# Fitting a helical minibinder to a tRNA-intron lyase

Picture a tyrosine on a strand, with two more tyrosines for company. Its ring offers a flat face for packing, and its hydroxyl offers a hydrogen bond. It belongs to our target, a tRNA-intron lyase from Strongyloididae, and we approach it with an 81-residue minibinder. Every structure and outcome here is computed, and none is measured.

The target sequence: MSNKKQTFNPKFKQWKFRPTMLCYGYLSENGIIITDNSIIDHLTFNGSYGKVIGQRMNFQTLSCFSDGESLIGYNRIAFYLAECLELLTIYSLQNEKLTTDEFWSLCINWDKNFLIDYAVYKFFKEKYWVIRTGLNFGCKYILYKNSPEICHGNAAVYIMPKSTFEKSDFETNASRAQQRLLSNVKKDLIYCYITFLKNDFNINDKECLKFIKVTMKGIKARNS

The starting binder: MIIKKIEKIIKIYSNTLEELKSYNGPDKKEKLKKLLKKLIKLLKFIEKLQKKKNEKNSLDFQIFIAAVKQMIREVEELIKQ

In silico complex, binder last:
């Protein structure tokens, strides 16, 4: 994995895991827009909580965060910042503050995969990983120990469908092809499995996360 | 090109806001209210243009609206001080 920018920015030597600045974002049609340059700068150098969509906004006044590929994928990062770190305030189109309960409901409605994707995102954030989209590797996430701008990703995360957890998907030809591809780029492969602890819960209630258990199985990038 | 014109206007108002944050003159609130009026007019213009062009999902317009709304909020907070 490589950045489009190869130029060293010396501010990355001051990179820290945890942001401390109060941040603001605005509700859009299907995501959160963060465009304040001070906020973008802070979140970039304190935890890498977003990647700027730079090519489109190269007129230098306005930038927008993504998860590395999409605005809808940024909603996981925005929700974590708002709920778990209590650093992001989200304003509606009418300039009213959104509660995290309201934002959760929007995220669930916008993206059918949000519940599972966020549960896995949070699982790795609690283990002090920096997380970016894994789209370029055919996986959900790439995990970094430090700023993605100055280090290579350590692991690729693949979220297993519920039904395949009870089957040995590691044995399929497609799974083996994925393992060989990722091994060639020297990343560990992590399969995440989802267990629902209850059969009936309301996904529009953010507290439903307590009924979702994430487990993982790691595969080393070396010869297998 | 209307997108570039809007971006330039937003930059001008953003610079004015940053200057006013450190300004301590007795007319600070009057200057802030004048800027607020300009920001509200700009927001209405952007929203009308977005509807007219059916650009509801355009990333540029969403970013412009968010940026101007953020500045309006900041000005309103400064006026309250």
């Amino acid at each position: 994995m490589s950045n489009k920018k190869q130029t060293f920015n010396p501010k990355f030597k001051q990179w820290k895991f945890r942001p401390t600045m109060l941040c603001y974002g605005y509700l859009s049609e299907n995501g959160i827009i963060i465009t304040d340059n001070s906020i973008i700068d802070h979140l970039t150098f304190n935890g890498s909580y977003g990647k700027v969509i730079g090519q489109r906004m190269n007129f230098q006044t306005l930038s927008c965060f993504s998860d590395g590929e999409s605005l809808i994928g940024y909603n996981r990062i925005a929700f974590y910042l708002a709920e778990c770190l209590e650093l992001l305030t989200i304003y509606s189109l009418q300039n009213e503050k959104l509660t995290t309960d309201e934002f959760w409901s929007l995220c669930i409605n916008w993206d059918k995969n949000f519940l599972i994707d966020y549960a896995v995102y949070k699982f790795f954030k609690e283990k002090y990983w920096v997380i970016r989209t894994g789209l370029n590797f055919g996986c959900k996430y790439i995990l970094y120990k430090n700023s993605p701008e100055i280090c290579h990703g350590n692991a690729a995360v693949y979220i297993m469908p519920k039904s395949t957890f009870e089957k040995s998907d590691f044995e399929t030809n497609a799974s083996r092809a994925q393992q060989r591809l990722l091994s060639n780029v020297k990343k560990d492969l992590i399969y995440c499995y989802i267990t629902f602890l209850k059969n009936d819960f309301n996904i529009n209630d953010k507290e439903c996360l307590k009924f979702i258990k994430v487990t993982m199985k790691g595969i080393k990038a070396r010869n297998s | 090109m209307i997108i570039k014109k809007i971006e330039k206007i937003i930059k001008i108002y953003s610079n004015t806001l940053e200057e006013l944050k450190s300004y301590n003159g007795p007319d600070k609130k009057e200057k802030l209210k004048k800027l607020l009026k300009k920001l509200i007019k700009l927001l209405k213009f952007i929203e009308k243009l977005q509807k007219k062009k059916n650009e509801k999902n355009s990333l540029d317009f969403q970013i412009f609206i968010a940026a101007v709304k953020q500045m309006i909020r900041e000005v309103e907070e400064l006026i309250k001080q």

We mutate the current lead and compare each new design against it. That role first falls to the starting binder, which the prediction cannot place reliably on the target.

## Helix 3 and the tyrosine strands

We begin with Arg73→Tyr in the binder's third helix, which scores below the starting design. Neither version settles into a trustworthy position, so contacts cannot tell us why.

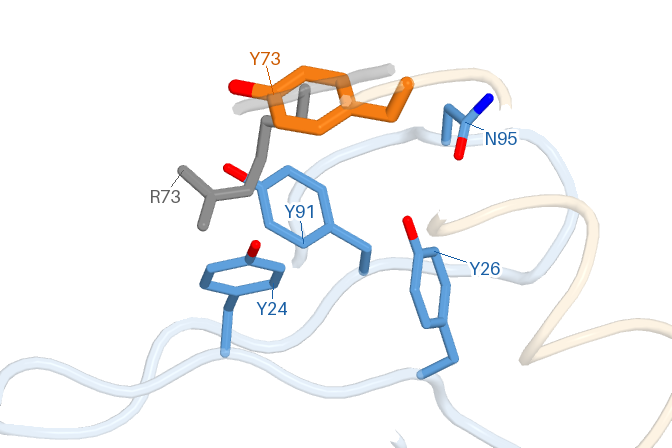
Arg73→Tyr near target Tyr24, Tyr26, Tyr91 and Asn95, with the old side chain gray, the new one orange and target residues blue. These views use one predicted model apiece and draw its polar contacts as dashes; the text goes by what most predictions agree on, which may be fewer bonds.

One turn away, Lys69→Leu is predicted to strengthen binding greatly. We now have a well-defined complex, with Leu69 against the target's Tyr26, our opening tyrosine, as well as Leu93 and Asn95. A leucine can presumably bury itself here without the cost of stripping water from a charge. This design becomes the current lead.

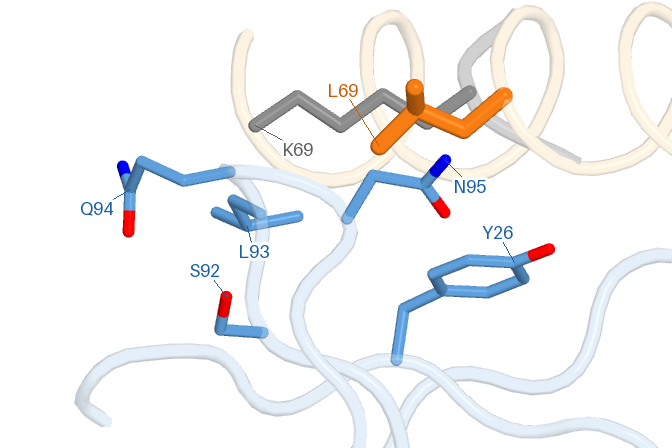
Lys69→Leu beside target Tyr26, Leu93 and Asn95.

Glu47→Gln in helix 2, together with Gln70→Met in helix 3, underperforms in silico. Residue 47 only grazes target Leu93 either way. Methionine spreads across target Tyr24, Tyr26, Ile34, Thr35 and Asp36, but gives up glutamine's hydrogen bond to Tyr26. The binder's Ser58 and Gln62 also lose side-chain hydrogen bonds to target Glu29. Broader contact, then, need not mean a better design.

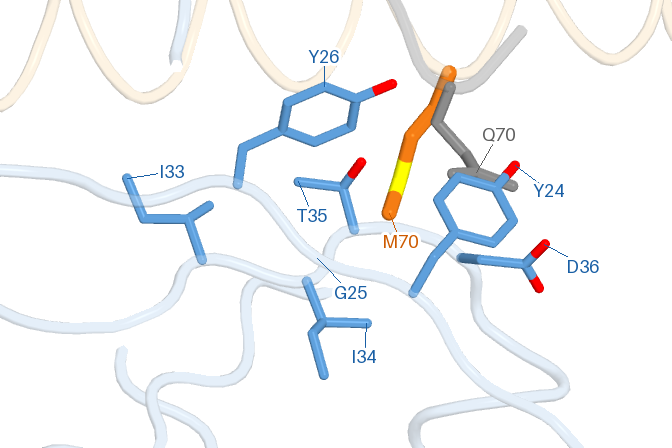
Gln70→Met with target Tyr24, Tyr26, Thr35 and Asp36.

## Helix 1 and the target's loops

Glu19→Ala, in helix 1, scores about level with the current lead, which we keep. Neither side chain has a lasting contact with the target, so there seems little to gain or lose.

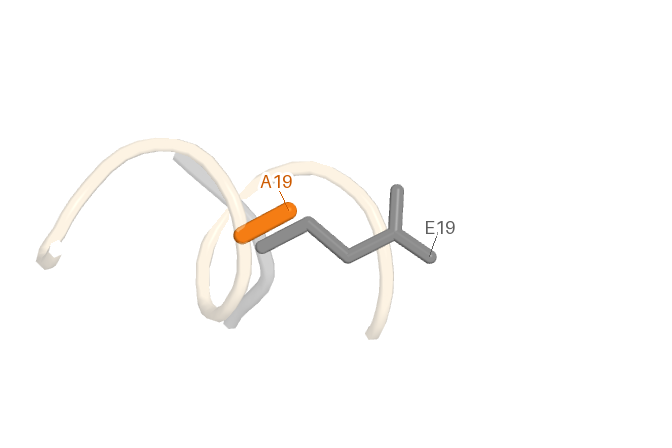
Glu19→Ala, with no target residue close enough to draw.

Pair Gln62→Glu with Gln70→Leu, both in helix 3, and the design is expected to reduce affinity. Gln62 hydrogen-bonds to the backbone and side chain of target Glu29. Glutamate has no amide hydrogens to donate and keeps only the packing on Ser28 and Leu93. Meanwhile, Leu70 leaves target Tyr26 for Asp36, an awkward partner for a hydrocarbon. This design alone cannot divide the blame.

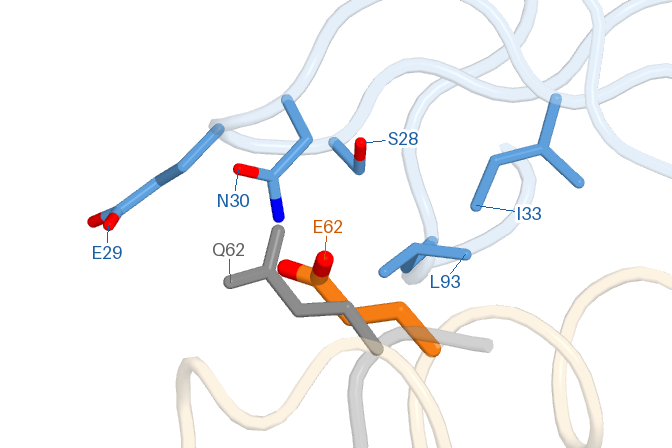
Gln62→Glu near target Ser28, Glu29 and Leu93.

With Ile6→Ala in helix 1 and Phe64→Tyr in helix 3, predicted binding is essentially unchanged, and we adopt neither. Position 6 stays clear of the target. Tyr64 gains contact with the target's Phe59, while side-chain hydrogen bonds to its Glu29 disappear, so gains and losses may cancel.

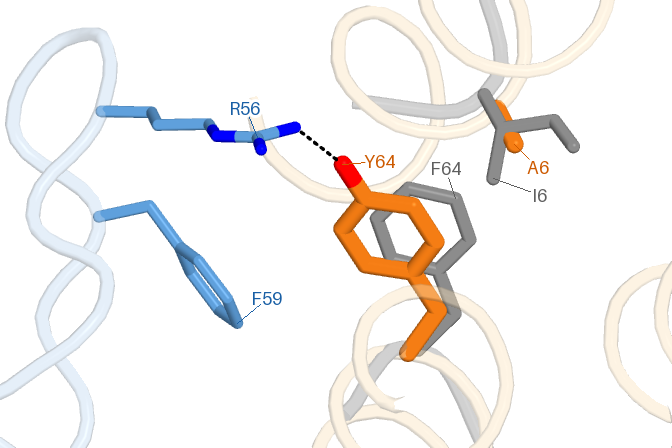
Phe64→Tyr and Ile6→Ala, with target Arg56 and Phe59.

## Along the face of helix 3

Arg73→Phe comes out behind in the prediction. In the current lead, the arginine lies against target Tyr24 and Tyr91 and hydrogen-bonds to Tyr26, Tyr91 and Asn95. Phenylalanine retains only Tyr24, and the binder's Gln70 lets go of Tyr26 too. A rigid ring apparently cannot match arginine's reach and polar tip.

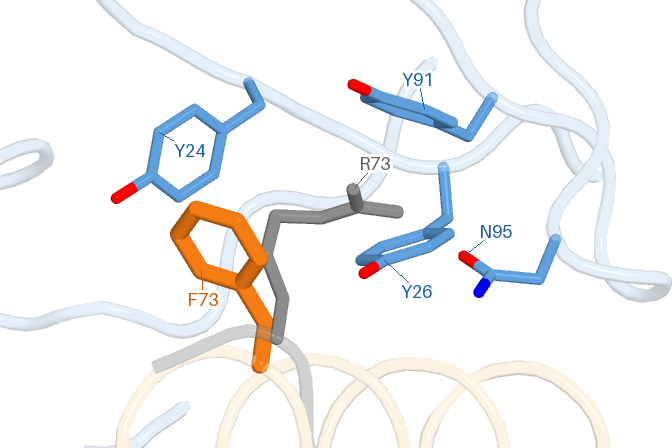
Arg73→Phe among target Tyr24, Tyr26, Tyr91 and Asn95.

Next door, Glu74→Gln makes no real difference in silico and is set aside. It replaces a like-charge encounter with target Asp36 by a hydrogen bond, which sounds attractive. But the binder's Gln70 loses its bond to Tyr26, perhaps offsetting the benefit.

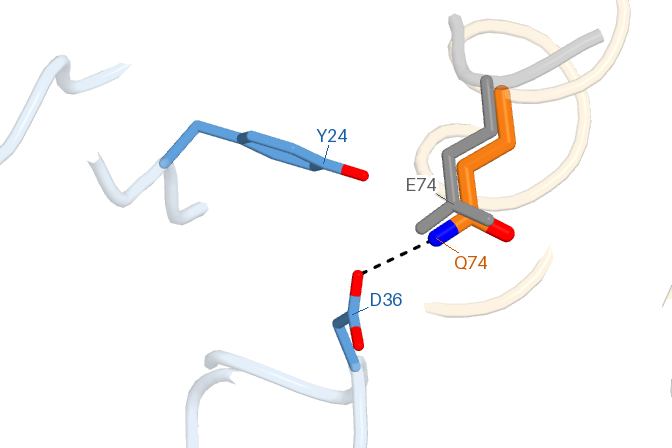
Glu74→Gln near target Tyr24 and Asp36.

The combination of Ala67→Met and Leu69→Val is predicted to weaken binding. Methionine keeps alanine's contact with target Thr35 and exchanges Leu62 for Met57. The shorter valine still touches target Tyr26 and Asn95 but no longer reaches Leu93. That gap is a plausible cost, though either mutation could be responsible.

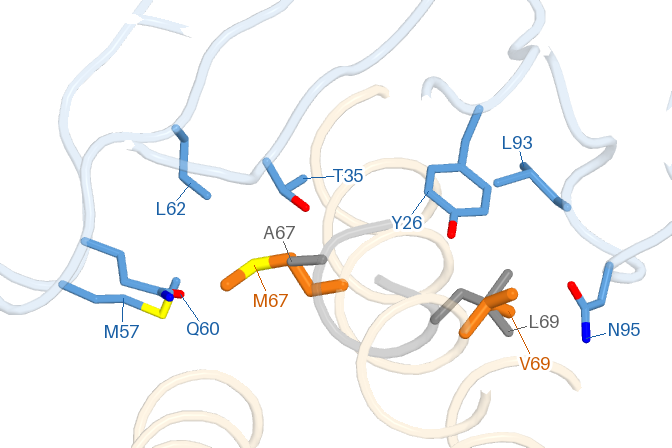
Leu69→Val and Ala67→Met, with target Tyr26, Thr35, Met57 and Leu93.

We revisit Arg73→Tyr, now with Leu69 in place, and it scores below the current lead. Like phenylalanine, tyrosine packs only against target Tyr24, and the binder's Gln70 again parts from Tyr26. The hydroxyl restores none of arginine's hydrogen bonds.

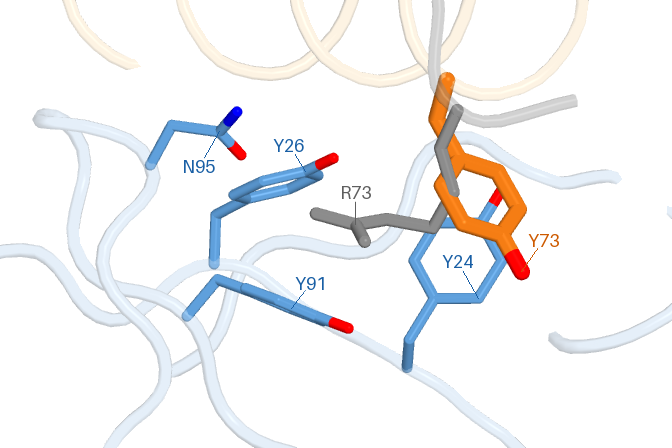
Arg73→Tyr beside target Tyr24, Tyr26, Tyr91 and Asn95.

## Where helices 1 and 3 meet the target

Glu7→Leu in helix 1, combined with Arg73→Ser, underperforms in silico. Glu7 had packed against and hydrogen-bonded to target Asn58, whereas leucine finds no stable partner. Serine seems too short to reach the target's tyrosines. Two separate patches lose contact, and we cannot separate their effects.

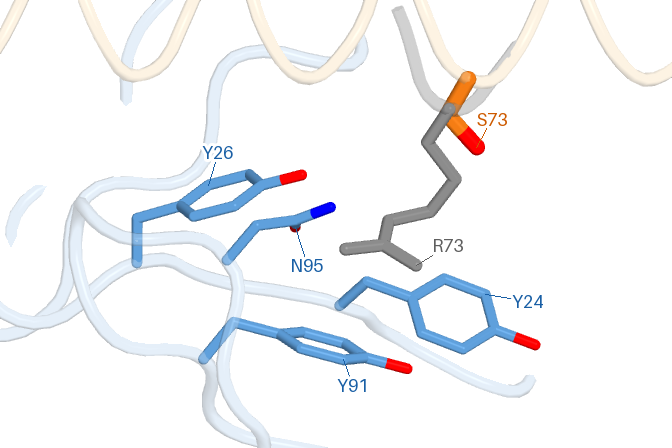
Arg73→Ser with target Tyr24, Tyr26, Tyr91 and Asn95.

Lys11→Ile in helix 1, alongside Leu69→Ile, comes out behind in the prediction. Position 11 goes from brushing target Asn58 to packing against Met57, and Ile69 touches the same residues as leucine did. The contacts leave this result unexplained. Isoleucine branches close to the backbone and generally suits helices less well, but that is only a possible cause.

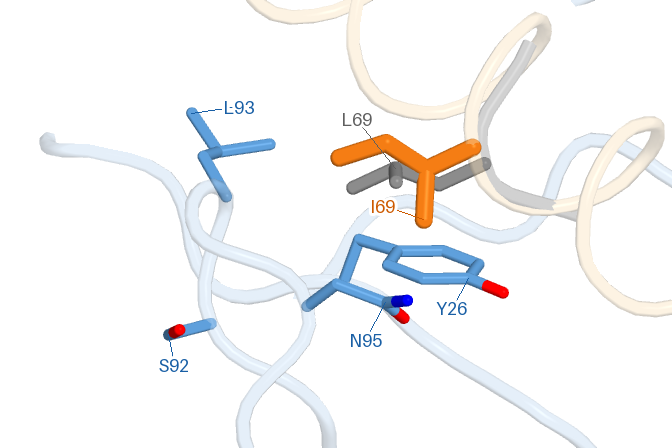
Leu69→Ile against target Tyr26, Leu93 and Asn95.

Arg73→Pro is expected to reduce affinity sharply. All of arginine's contacts vanish, and the binder's Gln70 trades its hydrogen bond to target Tyr26 for bonds to Thr35 and the Asp36 backbone. Proline also lacks the backbone hydrogen that a helix relies on, so distortion of helix 3 may explain the size of the drop.

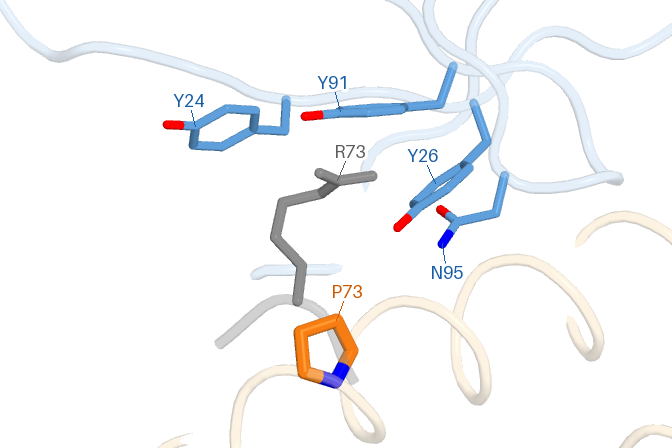
Arg73→Pro near target Tyr24, Tyr26, Tyr91 and Asn95.

Now take Ile10→Gln in helix 1 with Ala66→Val in helix 3: the pair scores below the current lead. Ile10 had rested on the target's Phe59, while glutamine merely skims Met57. Valine adds target Thr35 to alanine's contacts with Tyr26 and Ile33, yet the binder's Gln62 and Ile65 come away from Leu93, and Leu69 from Asn95. Extra bulk may be wedging the helix outward, or the lost hydrophobic contact in helix 1 may be the cause.

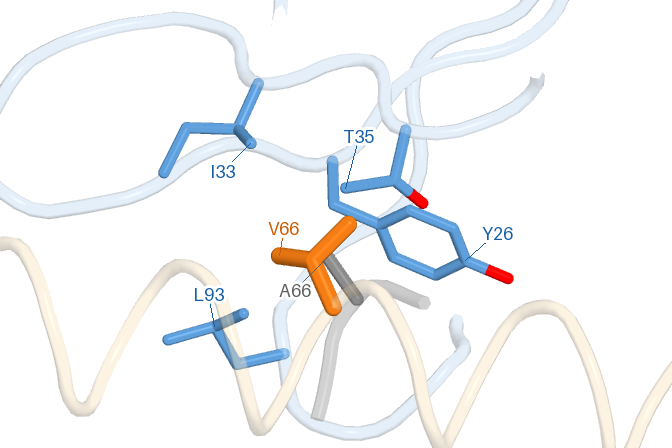
Ala66→Val with target Tyr26, Ile33, Thr35 and Leu93.

Glu7→Ser leaves predicted affinity about where it was, and the current lead stays. Serine gives up the hydrogen bond to target Asn58 but packs against Met57 and Asn58. That bond looks dispensable, which hints that Arg73→Ser was the costlier partner of Glu7→Leu.

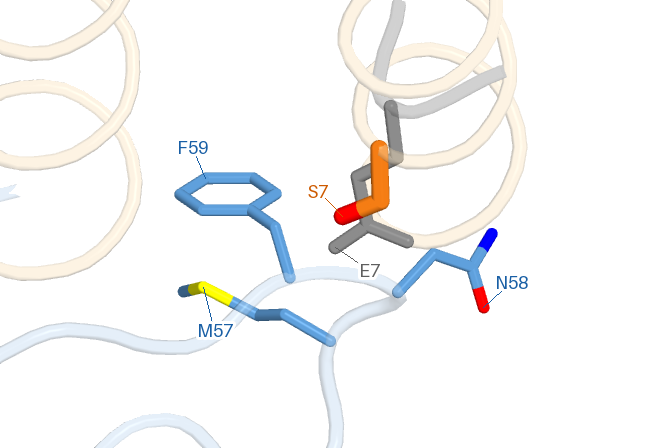
Glu7→Ser beside target Met57, Asn58 and Phe59.

## Helix 3 and the strands around target Ile33

Leu59→Phe with Gln70→Asn, both in helix 3, outperforms the current lead in silico and takes its place. Leu59 had only glancing contact with target Asn30 and Leu71. The larger ring settles against Asn30, Ile33 and Ile53, a largely hydrophobic patch. Asn70 still packs against target Tyr26 but without glutamine's hydrogen bond. The binder's Arg73 also loses its bonds to Tyr26 and Tyr91, and Ser58 its bond to Glu29. The new packing plausibly outweighs these losses, though neither mutation is tested alone.

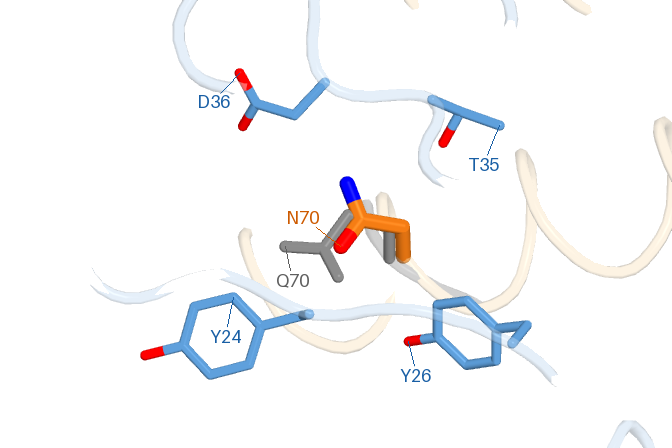
Gln70→Asn near target Tyr24, Tyr26, Thr35 and Asp36.

On this background, Gln62→Glu by itself scores about even with the current lead, so we retain glutamine. Once more the hydrogen bonds to target Glu29 go, while packing on Ser28 and Leu93 remains. Those bonds appear to matter little here. Suspicion for the earlier pair therefore shifts toward Gln70→Leu, although the backgrounds differ.

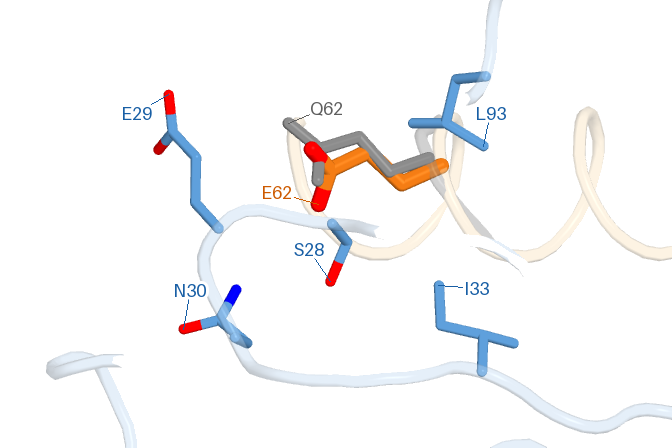
Gln62→Glu beside target Ser28, Glu29 and Leu93.

## What the target wants

The best design carries Leu59→Phe, Lys69→Leu and Gln70→Asn. It scores far above the start, and its interface is predicted with confidence.

Its sequence: MIIKKIEKIIKIYSNTLEELKSYNGPDKKEKLKKLLKKLIKLLKFIEKLQKKKNEKNSFDFQIFIAAVLNMIREVEELIKQ

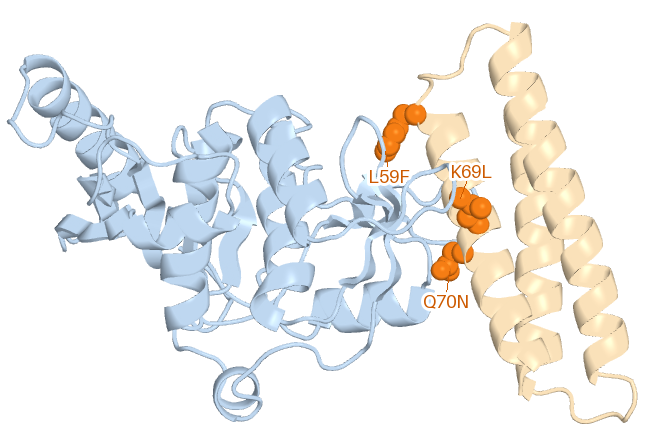
The whole final complex, with the target pale blue, the binder pale orange and the side chains that differ from the start as orange spheres.

The predictions favor a binder that lays helix 3 across the target's tyrosine strands. The clearest preference is leucine at binder position 69, against target Tyr26, Leu93 and Asn95. Arginine is favored at 73, where it packs against target Tyr24 and Tyr91. Its advantage may owe as much to its long, flexible shape as to hydrogen bonding.

With less certainty, because the mutations came in pairs, the predictions favor an aromatic ring at binder position 59 over target Ile33 and Ile53, a polar amide at 70, and small alanines at 66 and 67. The binder's Ile10 adds hydrophobic contact with the target's Phe59, and Ile65 with its Leu93. Binder Glu7 and Asp60 form salt bridges to target Arg56 in the final model, though their worth is untested. Positions 7, 19, 62 and 74 each tolerate a substitution.

As for what to avoid, the predictions argue against lysine at 69 and against aromatic rings or, above all, proline at 73. They also suggest caution with valine or isoleucine at 69 and hydrophobic side chains at 70. On this surface, snug packing in the right places appears to count for more than an extra hydrogen bond.